# Mutations in a helical minibinder modelled against UPF0235 protein HYPDE_39368

The starting design is a 70-residue minibinder whose two helices lie against the UPF0235 protein HYPDE_39368, from Pseudomonadota. Every structure and outcome described here comes from computation, and no affinity has been measured.

Target sequence: MSDVRDGAFPERKPWRHGAACVIAHFRLTPKSSKDAVEGVTSTSDGPAFQARVRAVPEHGAANEALEELVARWLNLPKRSVSLASGGKSRLKALRIAGEPEALDRLLQMKINEFQR

Starting binder sequence: SPEEKKEILKELRKIRKNLHDMFSIVSDRIDELEESGGGYEEIIAALEEIEESLVELLDAVYDAIKEVEQ

Folding the sequences together gives this model.
């Protein structure tokens, strides 16, 4: 039975659990000078990881580059990362396959690395 | 004709280049506004709509080039 007497809302993270995955949110800048995940930023849909790719925004090339970047960033197989939504917009949702609790720890470690 | 296809491809490639240039202008301005702090949310949203439309046009031009090339 839940109790909301002293409810503080936890700060939202740029990901949520799914079935055998997490859904992680990115704000992508394509046609950039580098491929990098650079931190967390606020967006109209909540927090998202800030990412840049060199790939041009044409024929899904930037989306594919983001998937590859995120797989490398997390040291996961490329097939574990796929676009869930956000096709032509900067705001992307990526599905990252894996055990959700392990992915939580991995993504939190990456956030901590931005703040060192 | 083969000659007409070559002319169409040249035109489409020029359009694609111009769209990439326009994308860069819009994309750079969005980044600048975000870095300057708050107060530009409505302008950024409008620029993001333009940026998204440019991506749609780039996909259409890519498809047109592939259709002409067969």
């Amino acid at each position: 039975m839940s109790d909301v007497r002293d409810g503080a809302f936890p700060e939202r993270k740029p990901w949520r659990h799914g079935a055998a995955c997490v859904i992680a949110h990115f704000r992508l800048t394509p046609k950039s000078s580098k491929d990098a995940v650079e931190g967390v930023t606020s967006t109209s849909d909540g927090p998202a990881f800030q990412a840049r790719v060199r790939a041009v925004p044409e024929h899904g090339a930037a989306n594919e580059a983001l998937e590859e970047l995120v797989a490398r960033w997390l040291n996961l197989p490329k097939r574990s990362v796929s676009l869930a939504s956000g096709g032509k917009s900067r705001l992307k949702a990526l599905r990252i396959a894996g055990e959700p609790e392990a992915l939580d720890r991995l993504l939190q470690m990456k956030i901590n690395e931005f703040q060192r | 004709s083969p000659e007409e296809k070559k002319e169409i491809l040249k035109e489409l490639r020029k359009i694609r280049k111009n769209l990439h240039d326009m994308f860069s202008i819009v994309s750079d301005r969005i980044d600048e506004l975000e870095e300057s702090g708050g107060g530009y949310e409505e302008i950024i949203a409008a620029l993001e709509e333009i940026e998204e439309s440019l991506v749609e046009l780039l996909d259409a031009v890519y498809d047109a080039i592939k259709e002409v090339e067969q």

On the first helix, binder F23 rests against target P30, K31 and P57, while binder R16, D31 and E34 form salt bridges with target E58, R90 and R27, respectively. The second helix runs along target P57 to H59 and K88 to R90, mixing nonpolar contacts with acidic side chains.

All mutations are in the binder. Each design is compared with the reference, the best design up to that point, which is initially the starting sequence.

## D59E

Predicted affinity falls with D59E, and the mutation is dropped. Binder D59, on the second helix, hydrogen-bonds to the backbone of target H59 and pairs with target K88. The glutamate variant cannot be placed reliably. Since the charge is unchanged, the extra methylene may carry the carboxylate beyond the position that serves both partners.

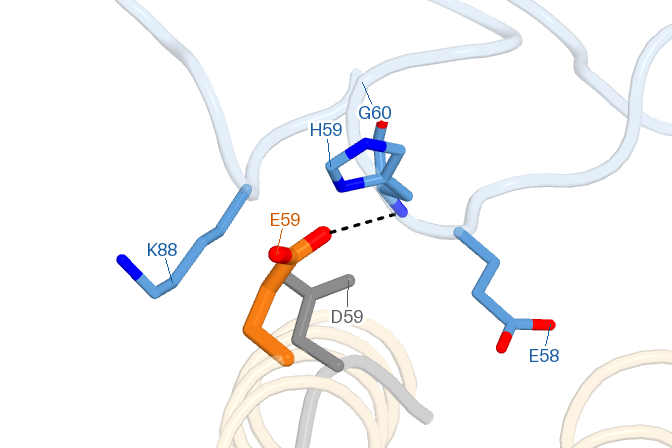
D59E beside target E58, H59, G60 and K88, with the old side chain gray, the new one orange and target residues blue. Dashes in these pictures mark polar contacts in a single prediction; the text goes by what most predictions agree on, which may be fewer bonds.

## S24N, D31H and L58H

Together, S24N, D31H and L58H are predicted to impair binding severely. In the reference, binder S24 hydrogen-bonds to target K31, binder D31 pairs with target R90, and binder L58 lies against target P57. The variant's placement is uncertain. Removing an acid and putting a polar ring beside proline could both be costly, but their effects cannot be separated.

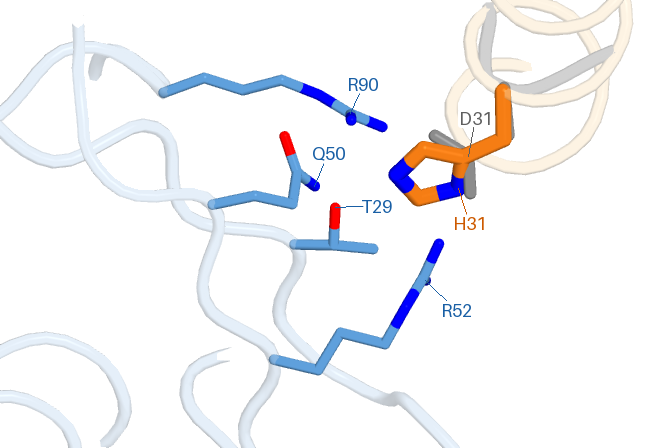
D31H, superimposed on the earlier design's pose, with target T29, Q50, R52 and R90.

## H20L and S27M

With H20L and S27M, predicted affinity rises, and this design becomes the reference. Both positions lie on the first helix. Leucine keeps the histidine's contact with target K31 and V56 but gives up hydrogen bonds to target K31 and E58. Methionine trades the serine's hydrogen bonding to target R90 for packing against target T29 and P30. Target R27 also switches salt-bridge partner, from binder E48 to D31. Nonpolar side chains plausibly suit this valine- and proline-bearing surface, although neither mutation is tested alone.

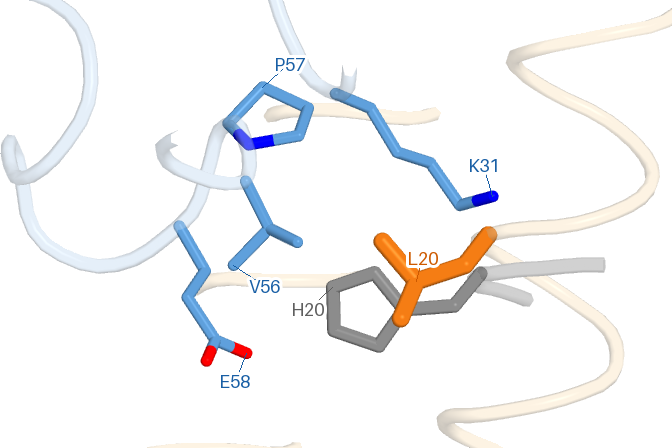
H20L with target K31, V56, P57 and E58.

## R16S and F23Y

Combining R16S with F23Y lowers predicted affinity sharply. Binder R16 supplies a salt bridge to target E58, which a short, neutral serine cannot make, while binder F23 covers target P30 and P57. No dependable arrangement emerges for the variant, so the share owed to each mutation is unknown.

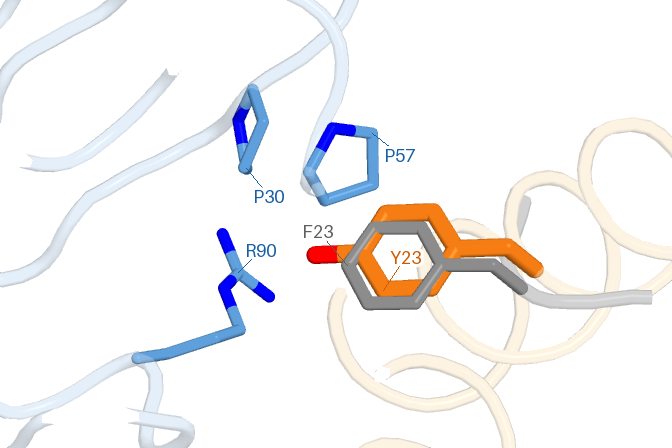
F23Y with target P30, P57 and R90.

## S24E

S24E is predicted to improve binding and is carried forward. In the reference, binder S24 only grazes target K31, whereas glutamate forms a salt bridge with it. As this is the sole mutation, greater reach and a complementary charge are a reasonable explanation in this setting.

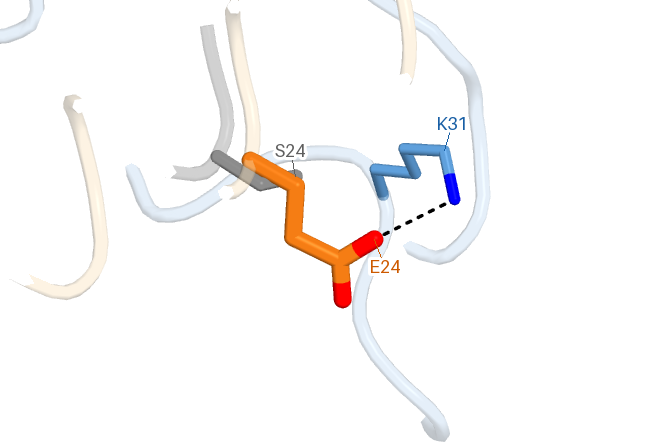
S24E with target K31.

## F23Y and A60S

A large fall in predicted affinity follows F23Y and A60S. Binder Y23 lies against target P30 and P57 just as phenylalanine does, and position 60, on the second helix, makes no lasting target contact as alanine or serine. The contacts leave the loss unexplained.

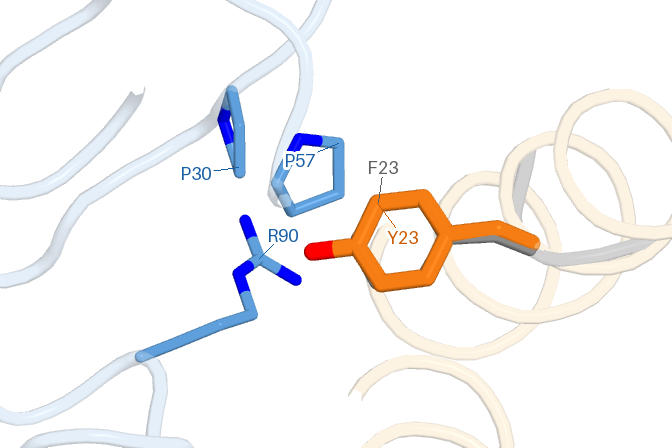
F23Y near target P30, P57 and R90.

## D31W, E51D and E52D

D31W, E51D and E52D are predicted to impair binding greatly. In the reference, binder D31 pairs with target R27 and R90, binder E51 also pairs with R90, and binder E52 lies along target K88 and S89. The variant has no well-defined position on the target. Tryptophan removes a charge and the aspartates shorten the remaining acids' reach, which together may leave this basic patch poorly matched.

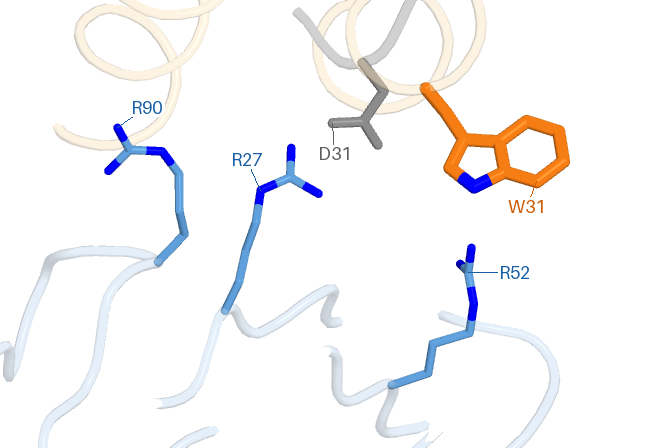
D31W with target R27, R52 and R90.

## M27Y and Y62G

Predicted affinity falls steeply with M27Y and Y62G. Binder M27 fits against target T29, P30 and R90, and binder Y62 leans on target H59. How the variant would sit is unresolved. A rigid ring may fit less readily than flexible methionine, while glycine removes a side chain and tends to destabilize helices.

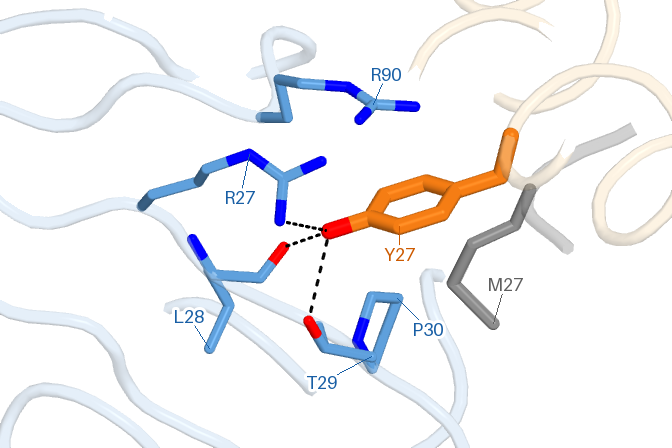
M27Y with target R27, L28, T29, P30 and R90.

## F23Y

On its own, F23Y is predicted to impair binding substantially. The ring still meets target P30 and P57, and binder L20 and E24 even gain packing against target K31. The added hydroxyl is therefore unfavorable in this reference, for a reason the contacts do not reveal.

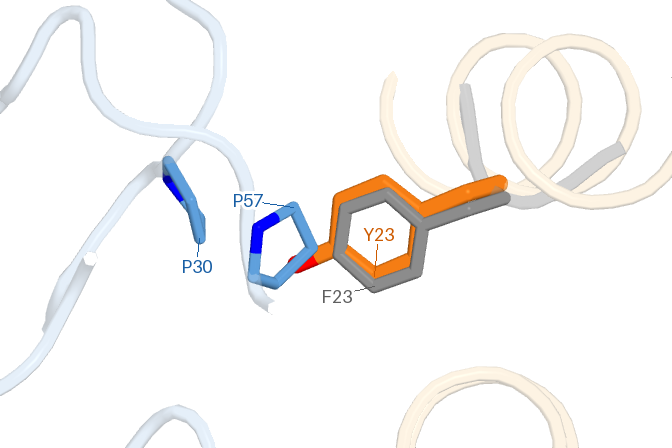
F23Y with target P30 and P57.

## D63K

D63K lowers predicted affinity. Binder D63, on the second helix, only brushes target H59, and lysine finds no persistent partner. So marginal a contact explains little, though reversing the charge might be unfavorable near a largely basic site.

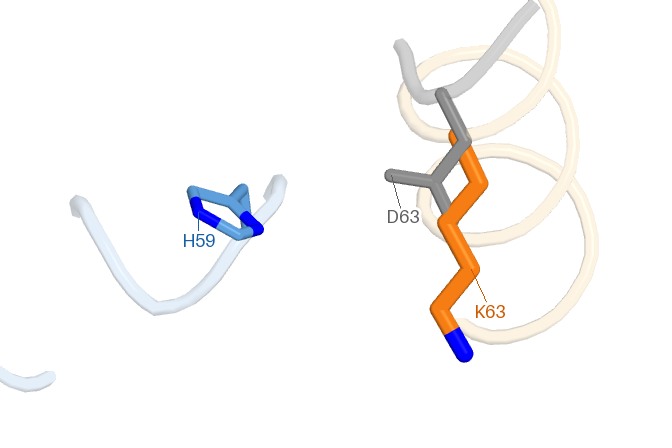
D63K with target H59.

## M27F, D31L and Y62Q

For M27F, D31L and Y62Q, the predicted drop in affinity is large, and no trustworthy complex is obtained. The mutations replace binder M27 against target T29, P30 and R90, remove the acid facing target R27 and R90, and take away the ring beside target H59. The result resembles that of M27Y with Y62G, but again no single position can be blamed.

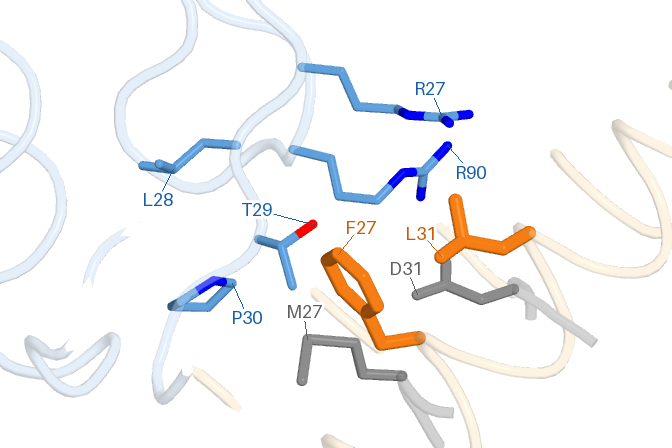
M27F and D31L with target R27, L28, T29, P30 and R90.

## L20M and F23L

L20M with F23L is predicted to weaken binding markedly. In the reference, binder L20 touches target V56 and binder F23 spans target P30 and P57; the variant's binding mode is uncertain. Both replacements are hydrophobic, which suggests that shape also matters here, perhaps because a flat aromatic face stacks well on proline.

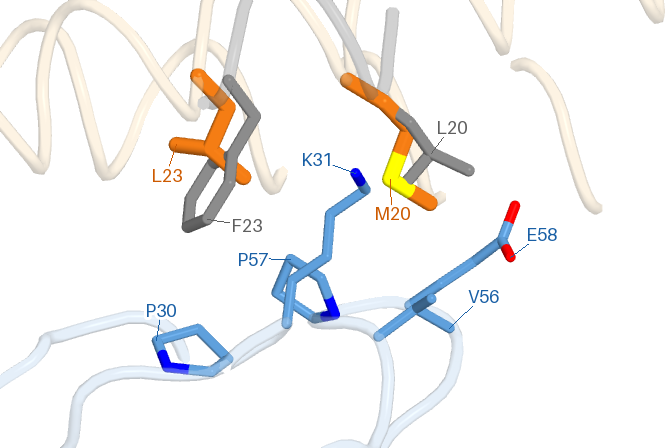
L20M and F23L with target P30, K31, V56, P57 and E58.

## F23E, E24N and D31Y

Predicted affinity falls far below the reference with F23E, E24N and D31Y, and the binder cannot be positioned with any certainty. A charge replaces the ring facing target P30 and P57, while neutral residues replace the acids paired with target K31, R27 and R90. Any of these could contribute.

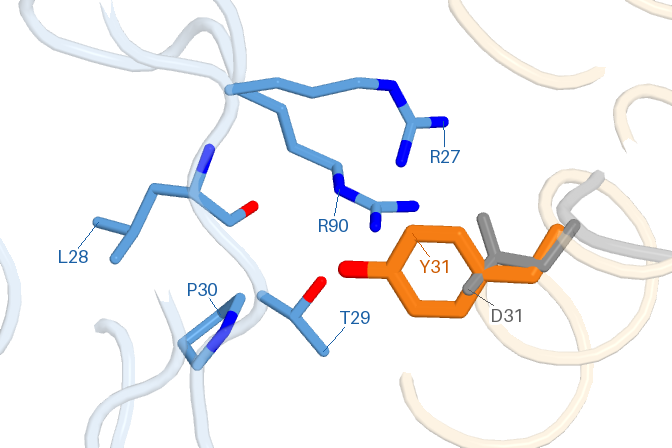
D31Y, overlaid on the earlier design's pose, with target R27, L28, T29, P30 and R90.

## D28E, I30V and I65R

D28E, I30V and I65R raise predicted affinity, giving a new reference. Binder position 28 has no sustained target contact before or after, and V30 only skims target R27 and R90. On the second helix, R65 forms a salt bridge with target E58, where isoleucine had no regular partner. Binder L20 also gains contact with target K31. The new charge pair is the most evident explanation, but it is not isolated.

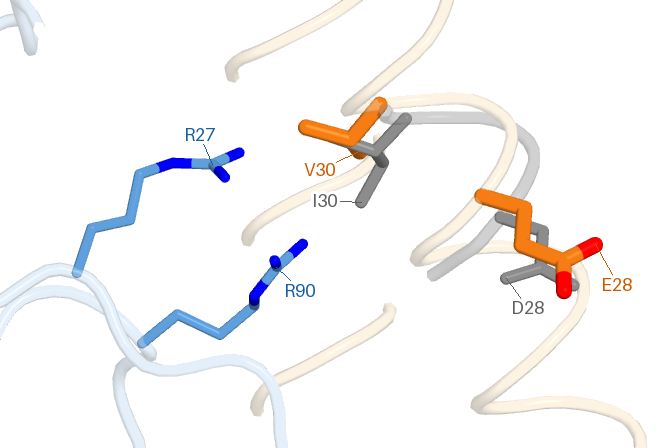
I30V and D28E with target R27 and R90.

## F23Y, E24S and I50V

F23Y, E24S and I50V are predicted to improve binding, and all are retained. Binder Y23 keeps the contact with target P30 and P57, S24 hydrogen-bonds to target K31 in place of the salt bridge, and position 50 remains without a stable target contact.

The contacts do not account for this gain. F23Y alone was strongly unfavorable earlier, and E24S undoes a favorable mutation. Their effects probably depend on the surrounding sequence, which now also includes E28, V30, V50 and R65.

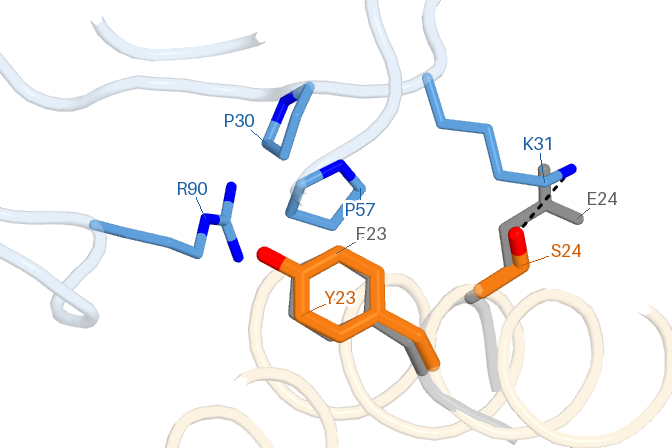
F23Y and E24S with target P30, K31, P57 and R90.

## S24M, E52Q and V55Y

With S24M, E52Q and V55Y, predicted affinity falls heavily. Binder M24 packs against target K31 without the serine's hydrogen bond, Q52 has only faint contact with target K88 and S89, and Y55 meets target P57 and K88 as valine does. Contacts gained elsewhere, including a salt bridge from binder E56 to target K88, do not compensate. Lost polar interactions or crowding by tyrosine may be responsible.

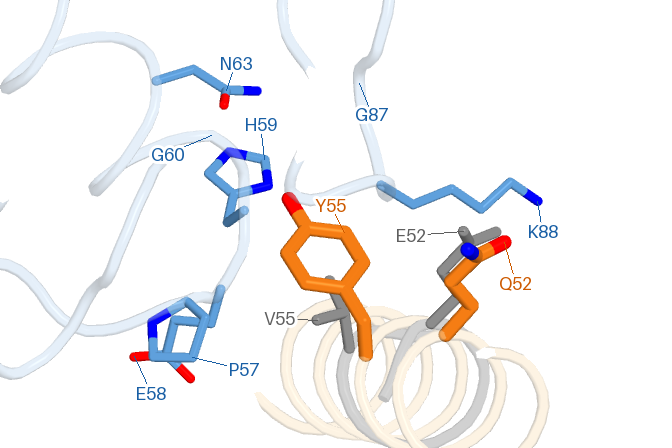
V55Y and E52Q with target P57, E58, H59, G60, N63, G87 and K88.

## The accumulated mutations

The best design carries H20L, F23Y, S27M, D28E, I30V, I50V and I65R, with serine restored at position 24. Its interface is modelled with confidence, and its predicted affinity is far above that of the starting design.

Final binder sequence: SPEEKKEILKELRKIRKNLLDMYSIVMERVDELEESGGGYEEIIAALEEVEESLVELLDAVYDARKEVEQ

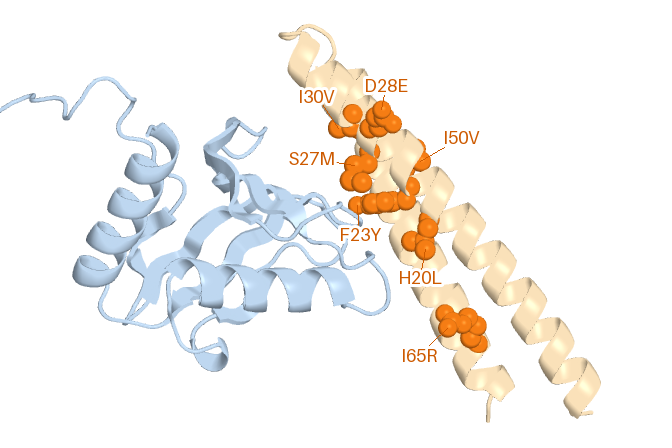
The final complex, with the target pale blue, the binder pale orange and side chains that differ from the start as orange spheres.

The predictions favor a nonpolar center over target P30, V56 and P57: leucine at binder position 20, an aromatic ring at 23 and methionine at 27, supported by binder V55 and L58. Whether tyrosine or phenylalanine is preferred at 23 depends on the rest of the sequence. Binder Y62 covers target E58 and H59.

Around this center, they favor complementary charges. Binder D31, E34 and E51 meet target R27 and R90, binder D59 engages target K88 and the H59 backbone, and binder R16 and R65 pair with target E58. Target K31 is served by serine or glutamate at binder position 24, depending on context.

The clearest mutations to avoid are D59E and D63K, each predicted to impair binding alone. Designs that lose binder R16, D31 or Y62, lose the ring at 23, or place a ring at 27 or 55 also fare poorly in the predictions, although those changes are only seen in combination with others.